User: How does this minibinder sit on its target, an antitoxin family protein from Alphaproteobacteria?

Target: MVALTALDVVGGQAALGGPAASSRDLIAAVRRGFPVRTIEHVIESGRMTLTEIDELVLPRKTLSHRRKIGTLTTEQSDRLMRAARVIAEAEVTFGSQDKAAAWLRRATLALDGEKPLALLDTGEGAAQVEALLGRIAHGIAA

Starting design: DEEEEEERRRERRFLIRLYFFLMELYDDIERSPGGRSPRGRRLLRILERWIDEVMDFIEFFFPR

This is the structural model for those sequences.
Amino acid sequence: MVALTALDVVGGQAALGGPAASSRDLIAAVRRGFPVRTIEHVIESGRMTLTEIDELVLPRKTLSHRRKIGTLTTEQSDRLMRAARVIAEAEVTFGSQDKAAAWLRRATLALDGEKPLALLDTGEGAAQVEALLGRIAHGIAA
Amino acid sequence: DEEEEEERRRERRFLIRLYFFLMELYDDIERSPGGRSPRGRRLLRILERWIDEVMDFIEFFFPR
């Protein structure tokens, strides 16, 4: 069984429409701008809601505009990748998409009462969530 | 049960595709010459409201 990755969360190589095997490939994909299909995949798989995309990645009217273009901007792609990485880590940590989804949306004292998902609007917030997931995973493995 | 959960997921997927279809329709009308007229702008506001209603329905009944 292969562990879920951020790439899988955004729809894999099929959704990116290009090379996605290495970190270098993913950096290039972010710089080019992810196909809008990656947003659709994240929503369709139930990993993020339409409201959460609006809050964390790009506003609804901006998404409408980007659908005509076909790709997200570099910044929007980076924000999506940030969220996807944390989602994948949570799903691996808890072993269940449903458990990870619940955890991401539950106010947590370790994060000063914030929901983990709410902290993904910044790189620093995402780093704090990743650190917390690492501590949880280490405690489970111990 | 699993059968009921699968039906719910299919319904959600359908509604999300409908939402994106309505957004695409909005975009096509907005780009058309008629979309820039006063009547076209009124139509776009109505369509935007429908898109919002579909979004609210999905978020309330089929969040995940």
């Amino acid at each position: 069984m292969v562990a879920l990755t951020a790439l899988d969360v955004v729809g894999g190589q099929a959704a990116l429409g290009g090379p996605a095997a290495s970190s270098r490939d993913l950096i290039a994909a972010v710089r080019r701008g992810f196909p809008v299909r990656t947003i659709e995949h994240v929503i369709e798989s139930g990993r993020m809601t339409l409201t959460e995309i609006d809050e964390l990645v790009l506003p609804r009217k901006t998404l409408s505009h980007r659908r005509k273009i076909g790709t997200l901007t570099t910044e929007q792609s980076d924000r999506l990748m940030r969220a996807a990485r944390v989602i994948a880590e949570a799903e691996v940590t808890f072993g269940s998409q449903d458990k990870a989804a619940a955890w991401l949306r539950r106010a947590t004292l370790a994060l000063d009462g914030e929901k983990p998902l709410a902290l993904l609007d910044t790189g620093e917030g995402a780093a704090q969530v990743e650190a917390l997931l690492g501590r949880i995973a280490h405690g489970i493995a111990a | 049960d699993e059968e009921e959960e699968e039906e719910r997921r299919r319904e959600r997927r359908f509604l999300i595709r409908l939402y994106f279809f309505l957004m695409e329709l909005y975009d096509d009308i907005e780009r058309s010459p008629g979309g820039r007229s006063p009547r076209g702008r009124r139509l776009l506001r109505i369509l935007e409201r429908w898109i919002d209603e579909v979004m609210d329905f999905i978020e309330f009944f089929f969040p995940r």

Model: All structures and outcomes here are computed, not measured. Along the binder's first helix, Arg12 and Ile16 meet target Ile43 and Glu44, while Tyr19, Phe20, Met23 and Asp27 reach the target's Arg60 to Lys68 stretch. The second helix touches target Leu50 and Arg60, and the binder's terminal Arg64 lies near target Arg105.

User: Binder Tyr19 rests on target Leu50 and Arg60, and binder Asp27 bonds to target Ser64 and Lys68. Could tyrosine 19 to tryptophan with aspartate 27 to tyrosine boost binding?

Model: No, predicted binding falls. No reliable pose emerges, so contacts cannot explain why.

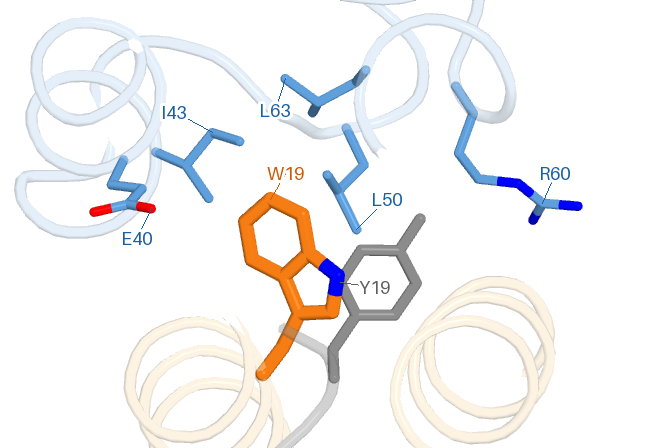
Tyrosine 19 to tryptophan near target Leu50, Arg60 and Leu63, with the old side chain gray, the new orange and target residues blue. Only one of the repeated predictions is pictured each time, with dashes for its possible hydrogen bonds; the text follows the consensus of the predictions, so the two can differ.

User: Binder Arg12 hydrogen-bonds to the target backbone at Ile43 and Glu44, as binder Glu59 does at Leu50. Is arginine 12 to leucine with glutamate 59 to glutamine harmful or helpful?

Model: Harmful, by prediction, and the placement is uncertain. Leucine's side chain cannot donate hydrogen bonds, which may contribute.

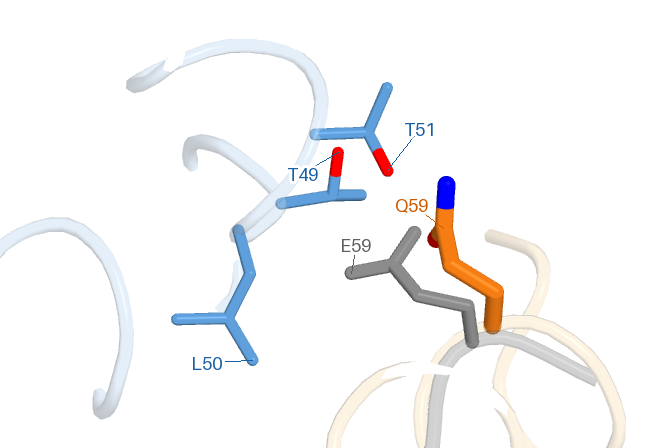
Glutamate 59 to glutamine, overlaid on the earlier pose beside target Thr49, Leu50 and Thr51.

User: Binder Glu24, Arg31 and Glu48 respectively graze target Arg67, crowd Lys68 and pair with Lys61. Do glutamate 24 to aspartate, arginine 31 to aspartate and glutamate 48 to arginine disrupt association?

Model: No, modelled association is about the same, and the edits are dropped. Asp24 and Asp31 form salt bridges with target Arg67 and Lys68, but bridges to target Lys61 and Arg60 vanish, perhaps cancelling the gain.

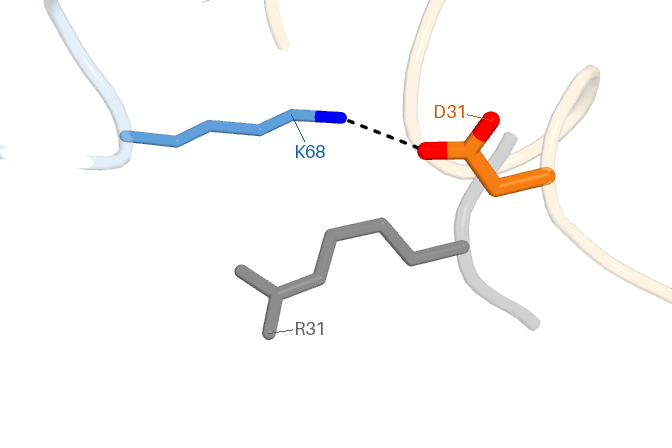
Arginine 31 to aspartate beside target Lys68.

User: Binder Glu24 skims target Arg67, and Glu59 touches target Thr49 and Leu50. Does the variant with glutamate 24 to aspartate and glutamate 59 to aspartate bind less well?

Model: No, it is predicted to bind better and becomes the working design. Asp24 pairs with target Arg67, while Asp59 hydrogen-bonds to the backbone of target Leu50 and Thr51 and to Thr51's side chain. Shorter acids may fit these partners more neatly, though neither edit is isolated.

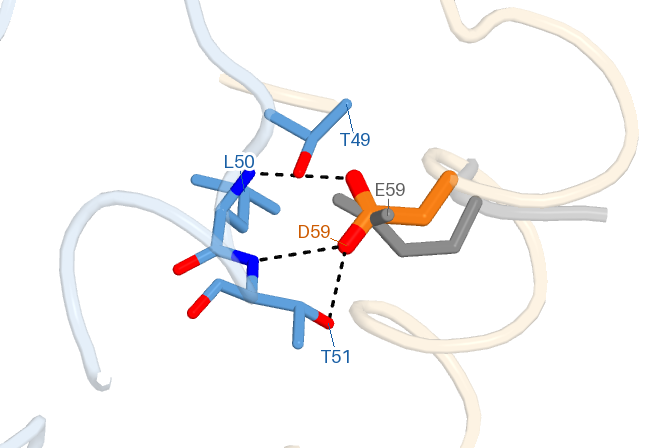
Glutamate 59 to aspartate beside target Thr49, Leu50 and Thr51.

User: Binder Tyr26 brushes target Lys61, and binder Arg31 now has no stable partner. Do tyrosine 26 to histidine and arginine 31 to asparagine improve affinity?

Model: No, computed affinity is steady, so the working design stays. Neither new residue engages the target, which may explain this, although binder Glu48 loses its salt bridges.

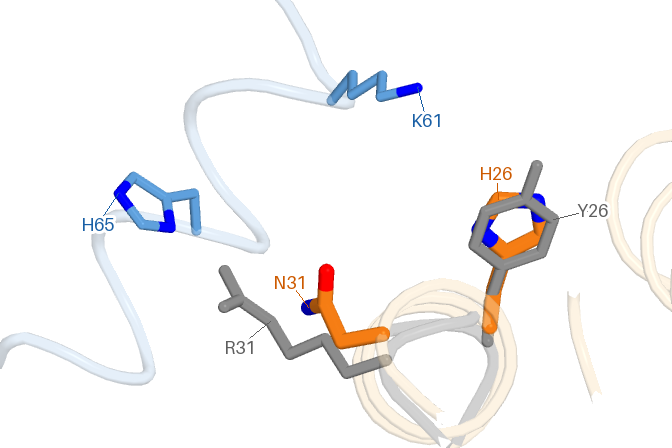
Arginine 31 to asparagine and tyrosine 26 to histidine near target Lys61 and His65.

User: Binder Ile16 lies against target Ile43 and Glu44, and Met55 against target Leu50. Do isoleucine 16 to threonine, methionine 55 to arginine and arginine 31 to asparagine help or hurt?

Model: They hurt predicted binding. Thr16 hardly reaches target Ile43, binder Arg12 loses its bond there, and Asn31 stays free. Arg55 keeps target Leu50 but nears the positive Arg60. Lost nonpolar contact or charge repulsion could be responsible.

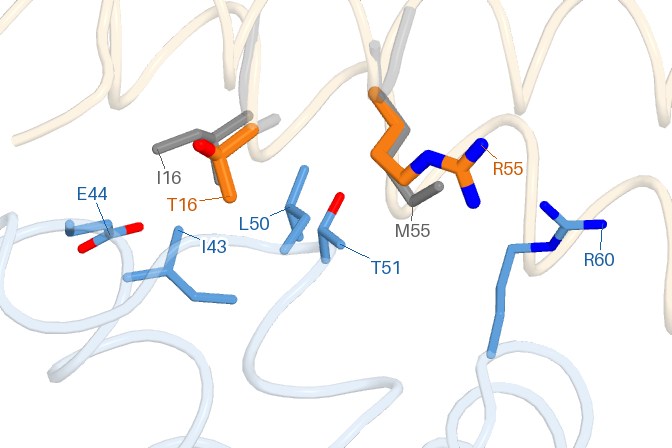
Methionine 55 to arginine and isoleucine 16 to threonine near target Ile43, Leu50 and Arg60.

User: Binder Arg12 and Asp59 hold the target backbone, and Ile51 touches target Arg60. Could arginine 12 to glutamate, isoleucine 51 to methionine and aspartate 59 to leucine boost binding?

Model: No, predicted binding drops sharply, with no dependable pose. Both sets of backbone hydrogen bonds are plausibly lost.

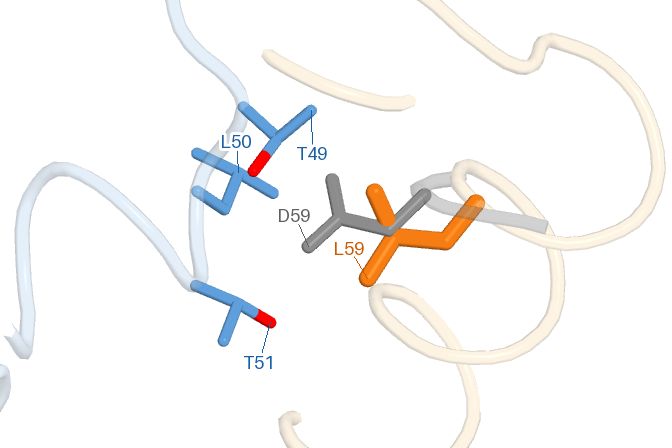
Aspartate 59 to leucine, overlaid on the earlier pose beside target Thr49, Leu50 and Thr51.

User: Binder Glu5 has no lasting contact, while Tyr19 rests on target Leu50 and Arg60. Is glutamate 5 to aspartate with tyrosine 19 to tryptophan harmful or helpful?

Model: Helpful, by prediction, and both edits are kept. Trp19 retains those partners and adds target Leu63, while Asp5 stays unengaged. The larger ring probably covers this nonpolar patch better, so its earlier setback may reflect the accompanying edit or the different background.

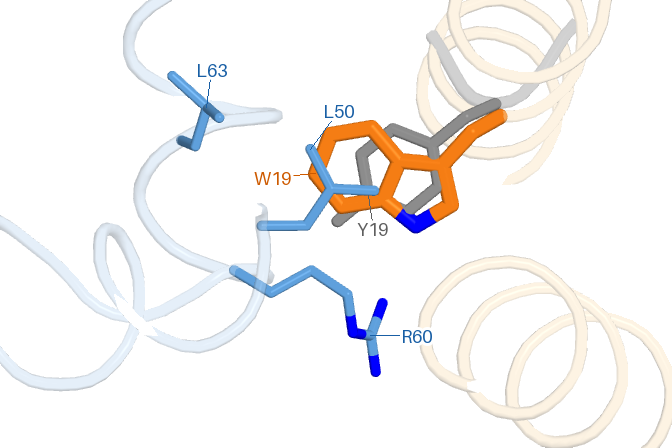
Tyrosine 19 to tryptophan beside target Leu50, Arg60 and Leu63.

User: Binder Arg12 now bonds to target Ile43, and Asp27 leans on target Lys68. Do arginine 12 to histidine and aspartate 27 to tyrosine disrupt association?

Model: Yes, modelled association is severely disrupted. No trustworthy pose shows why, but histidine may be too short to reach the backbone.

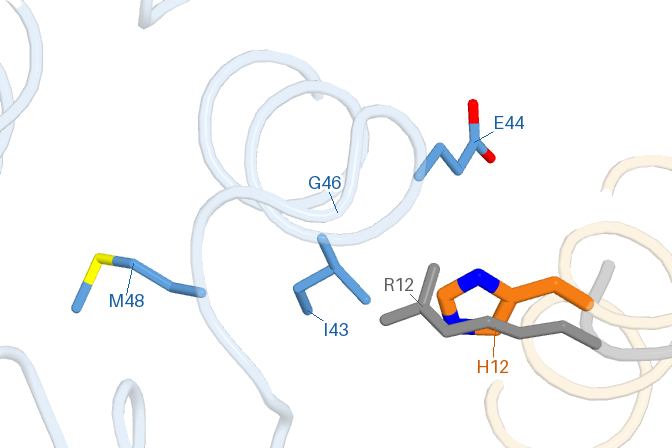
Arginine 12 to histidine near target Ile43, Glu44, Gly46 and Met48.

User: Binder Met55 touches target Leu50, Thr51 and Asp54, and binder Ile58 shares that leucine. Does the variant with methionine 55 to arginine and isoleucine 58 to valine bind less well?

Model: No, it is expected to bind better and becomes the working design. Both new residues touch target Leu50. Binder Arg12 regains its bond to target Glu44, while binder Asp52 loses its bridge to target Arg60. These contacts do not clearly explain the gain.

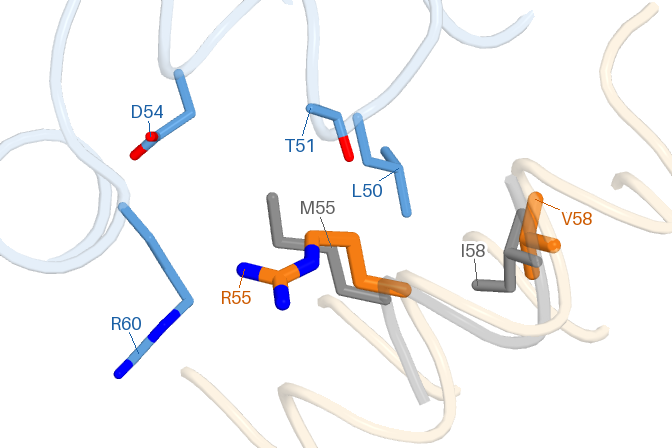
Methionine 55 to arginine and isoleucine 58 to valine near target Leu50, Thr51, Asp54 and Arg60.

User: Binder Ile16 covers target Ile43 and Glu44, while binder Tyr26 is unengaged. Do isoleucine 16 to threonine and tyrosine 26 to histidine improve affinity?

Model: No, computed affinity drops steeply, despite a new bridge from binder Arg17 to target Glu44. Thr16 keeps only target Ile43, and His26 grazes target Lys61. Both Thr16 variants lose ground, suggesting this site prefers a larger nonpolar residue.

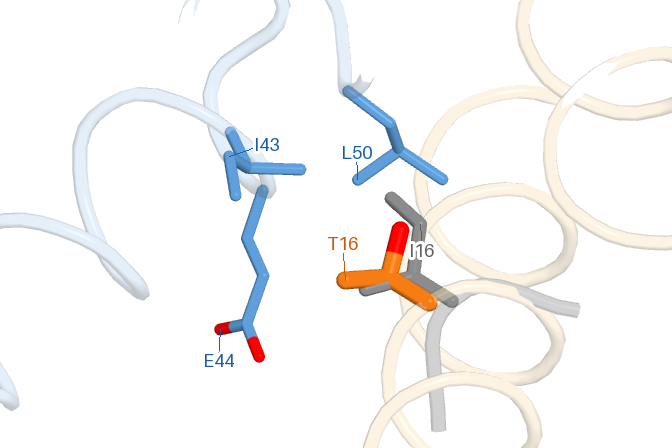
Isoleucine 16 to threonine near target Ile43, Glu44 and Leu50.

User: With binder Arg12 on the target backbone, Tyr26 free and Asp27 against target Lys68, do arginine 12 to histidine, tyrosine 26 to histidine and aspartate 27 to tyrosine help or hurt?

Model: They hurt predicted binding. Tyr27 lies along target Ser64, His65 and Lys68, hydrogen-bonding to His65, but both new histidines make only glancing contact. Losing Arg12's bonds may outweigh any gain.

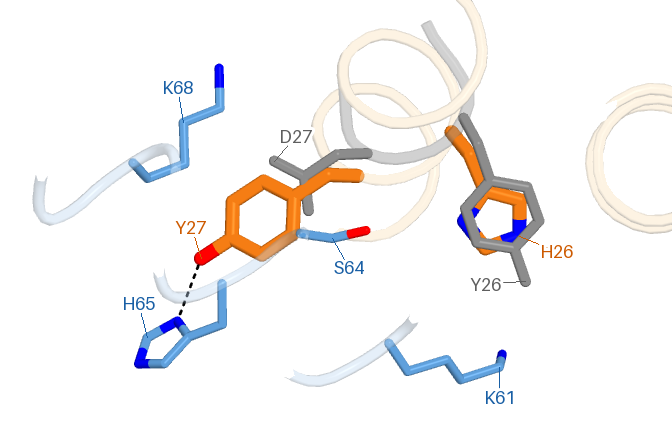
Aspartate 27 to tyrosine and tyrosine 26 to histidine near target Lys61, Ser64, His65 and Lys68.

User: Binder Arg9 is free, Met23 touches target Arg60, Leu63 and Ser64, and Asp27 meets target Lys68. Could arginine 9 to asparagine, methionine 23 to alanine and aspartate 27 to tyrosine boost binding?

Model: Yes, predicted binding rises, and all three edits are kept. Asn9 is free, and Tyr27 again lies along target Ser64, His65 and Lys68. Ala23 touches target Arg60, and both its backbone and binder Asp24 hydrogen-bond to target Ser64. The earlier Tyr27 variants all retain Met23, so alanine may let the helix settle closer and accommodate the ring.

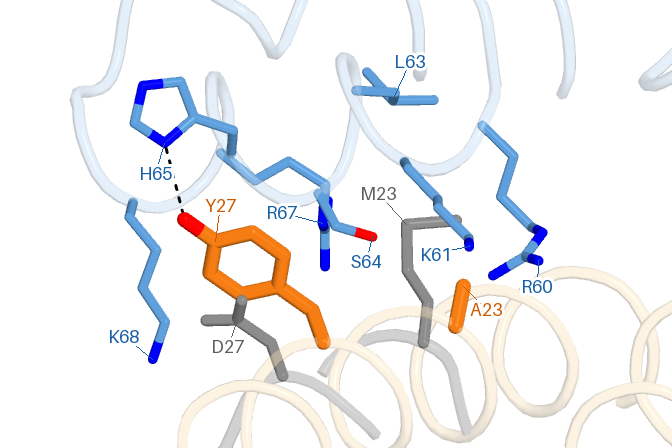
Aspartate 27 to tyrosine and methionine 23 to alanine near target Arg60, Ser64, His65 and Lys68.

User: Binder Tyr26 now rests on target Lys61. Binder Phe62 is free, and Arg64 touches target Gly46 and Ala101 and pairs with Asp98, near Arg105. Are tyrosine 26 to histidine, phenylalanine 62 to lysine and arginine 64 to glutamine harmful or helpful?

Model: Neither; the prediction is roughly neutral, and the working design stays. His26 skims target Arg60 and Lys61, Lys62 and Gln64 hold nothing, and binder Pro63 meets target Gly46. Relief of repulsion from target Arg105 may offset the lost contacts.

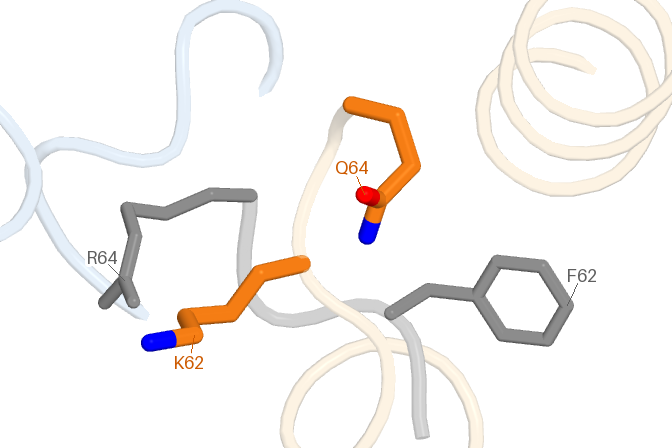
Arginine 64 to glutamine and phenylalanine 62 to lysine, with the old binder overlaid on the new pose and no target residue close enough to draw.

User: Binder Arg12 holds target Ile43 and Glu44, while binder Trp50 has no stable target contact. Do arginine 12 to histidine and tryptophan 50 to alanine disrupt association?

Model: Yes, modelled association suffers greatly. His12 only brushes those residues, Ala50 is unengaged, and binder Phe20 leaves target Ile43. The lost hydrogen bonds probably matter, and removing tryptophan might also unsettle the binder's fold.

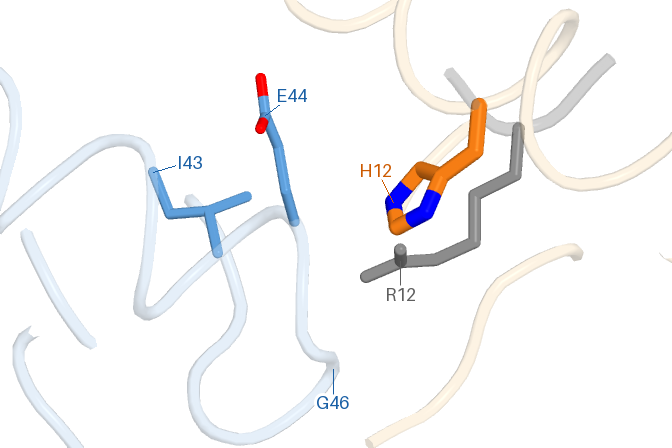
Arginine 12 to histidine near target Ile43, Glu44 and Gly46.

User: Binder Tyr26 still meets target Lys61, and Arg64 pairs with target Asp98. Does the variant with just tyrosine 26 to histidine and arginine 64 to glutamine bind less well?

Model: Yes, less well in the prediction. Both new residues make only faint contact, and binder Glu48 loses its bridge to target Arg60. Similar losses are tolerated alongside binder Lys62, which may compensate, though the contacts do not establish how.

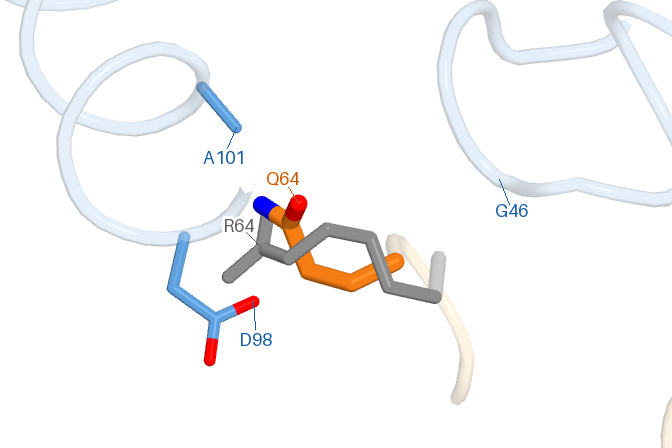
Arginine 64 to glutamine near target Gly46, Asp98 and Ala101.

User: Binder Arg12 bonds to the target backbone, Tyr27 to target His65, and Arg55 touches target Leu50. Do arginine 12 to lysine, tyrosine 27 to glutamine and arginine 55 to asparagine improve affinity?

Model: No, computed affinity plunges, and no reliable pose remains. Positive charge alone may not suffice at position 12, but any of these edits could be responsible.

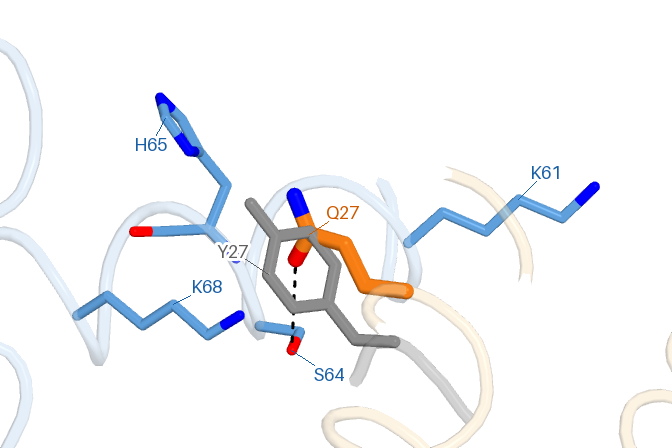
Tyrosine 27 to glutamine near target Lys61, Ser64, His65 and Lys68.

User: Which design is best overall, and what does this target want?

Model: The working design carrying Asp5, Asn9, Trp19, Ala23, Asp24, Tyr27, Arg55, Val58 and Asp59 is predicted to bind far better than the start, with a confidently modelled interface.

Final design: DEEEDEERNRERRFLIRLWFFLADLYYDIERSPGGRSPRGRRLLRILERWIDEVRDFVDFFFPR

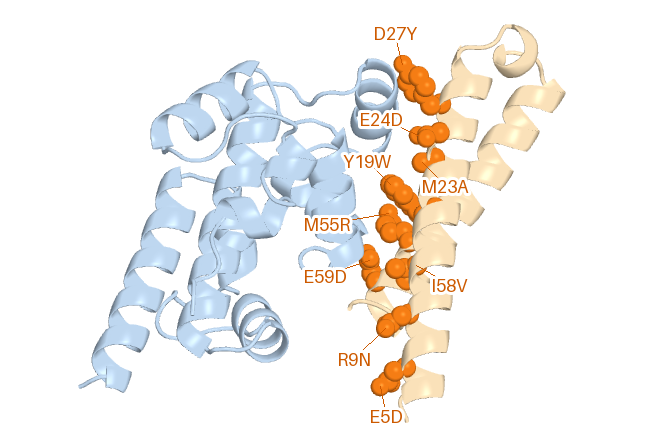
The whole final complex, with the target pale blue, the binder pale orange and side chains that differ from the start as orange spheres.

Because the edits come in groups, individual preferences are inferences. On the binder's first helix, the predictions favor arginine at 12 for the backbone of target Ile43 and Glu44, a sizeable nonpolar residue at 16, and a large aromatic at 19 over target Leu50, Arg60 and Leu63. They also favor a small residue at 23 together with tyrosine at 27 against target Ser64 and His65, and aspartate at 24 for target Arg67.

On the second helix, they favor arginine at 55 with valine at 58 against target Leu50, and aspartate at 59 bonding to target Leu50 and Thr51. They argue against replacing binder Arg12, placing threonine at 16, removing the acid at 59, or giving up both Tyr26 and Arg64 without a compensating edit.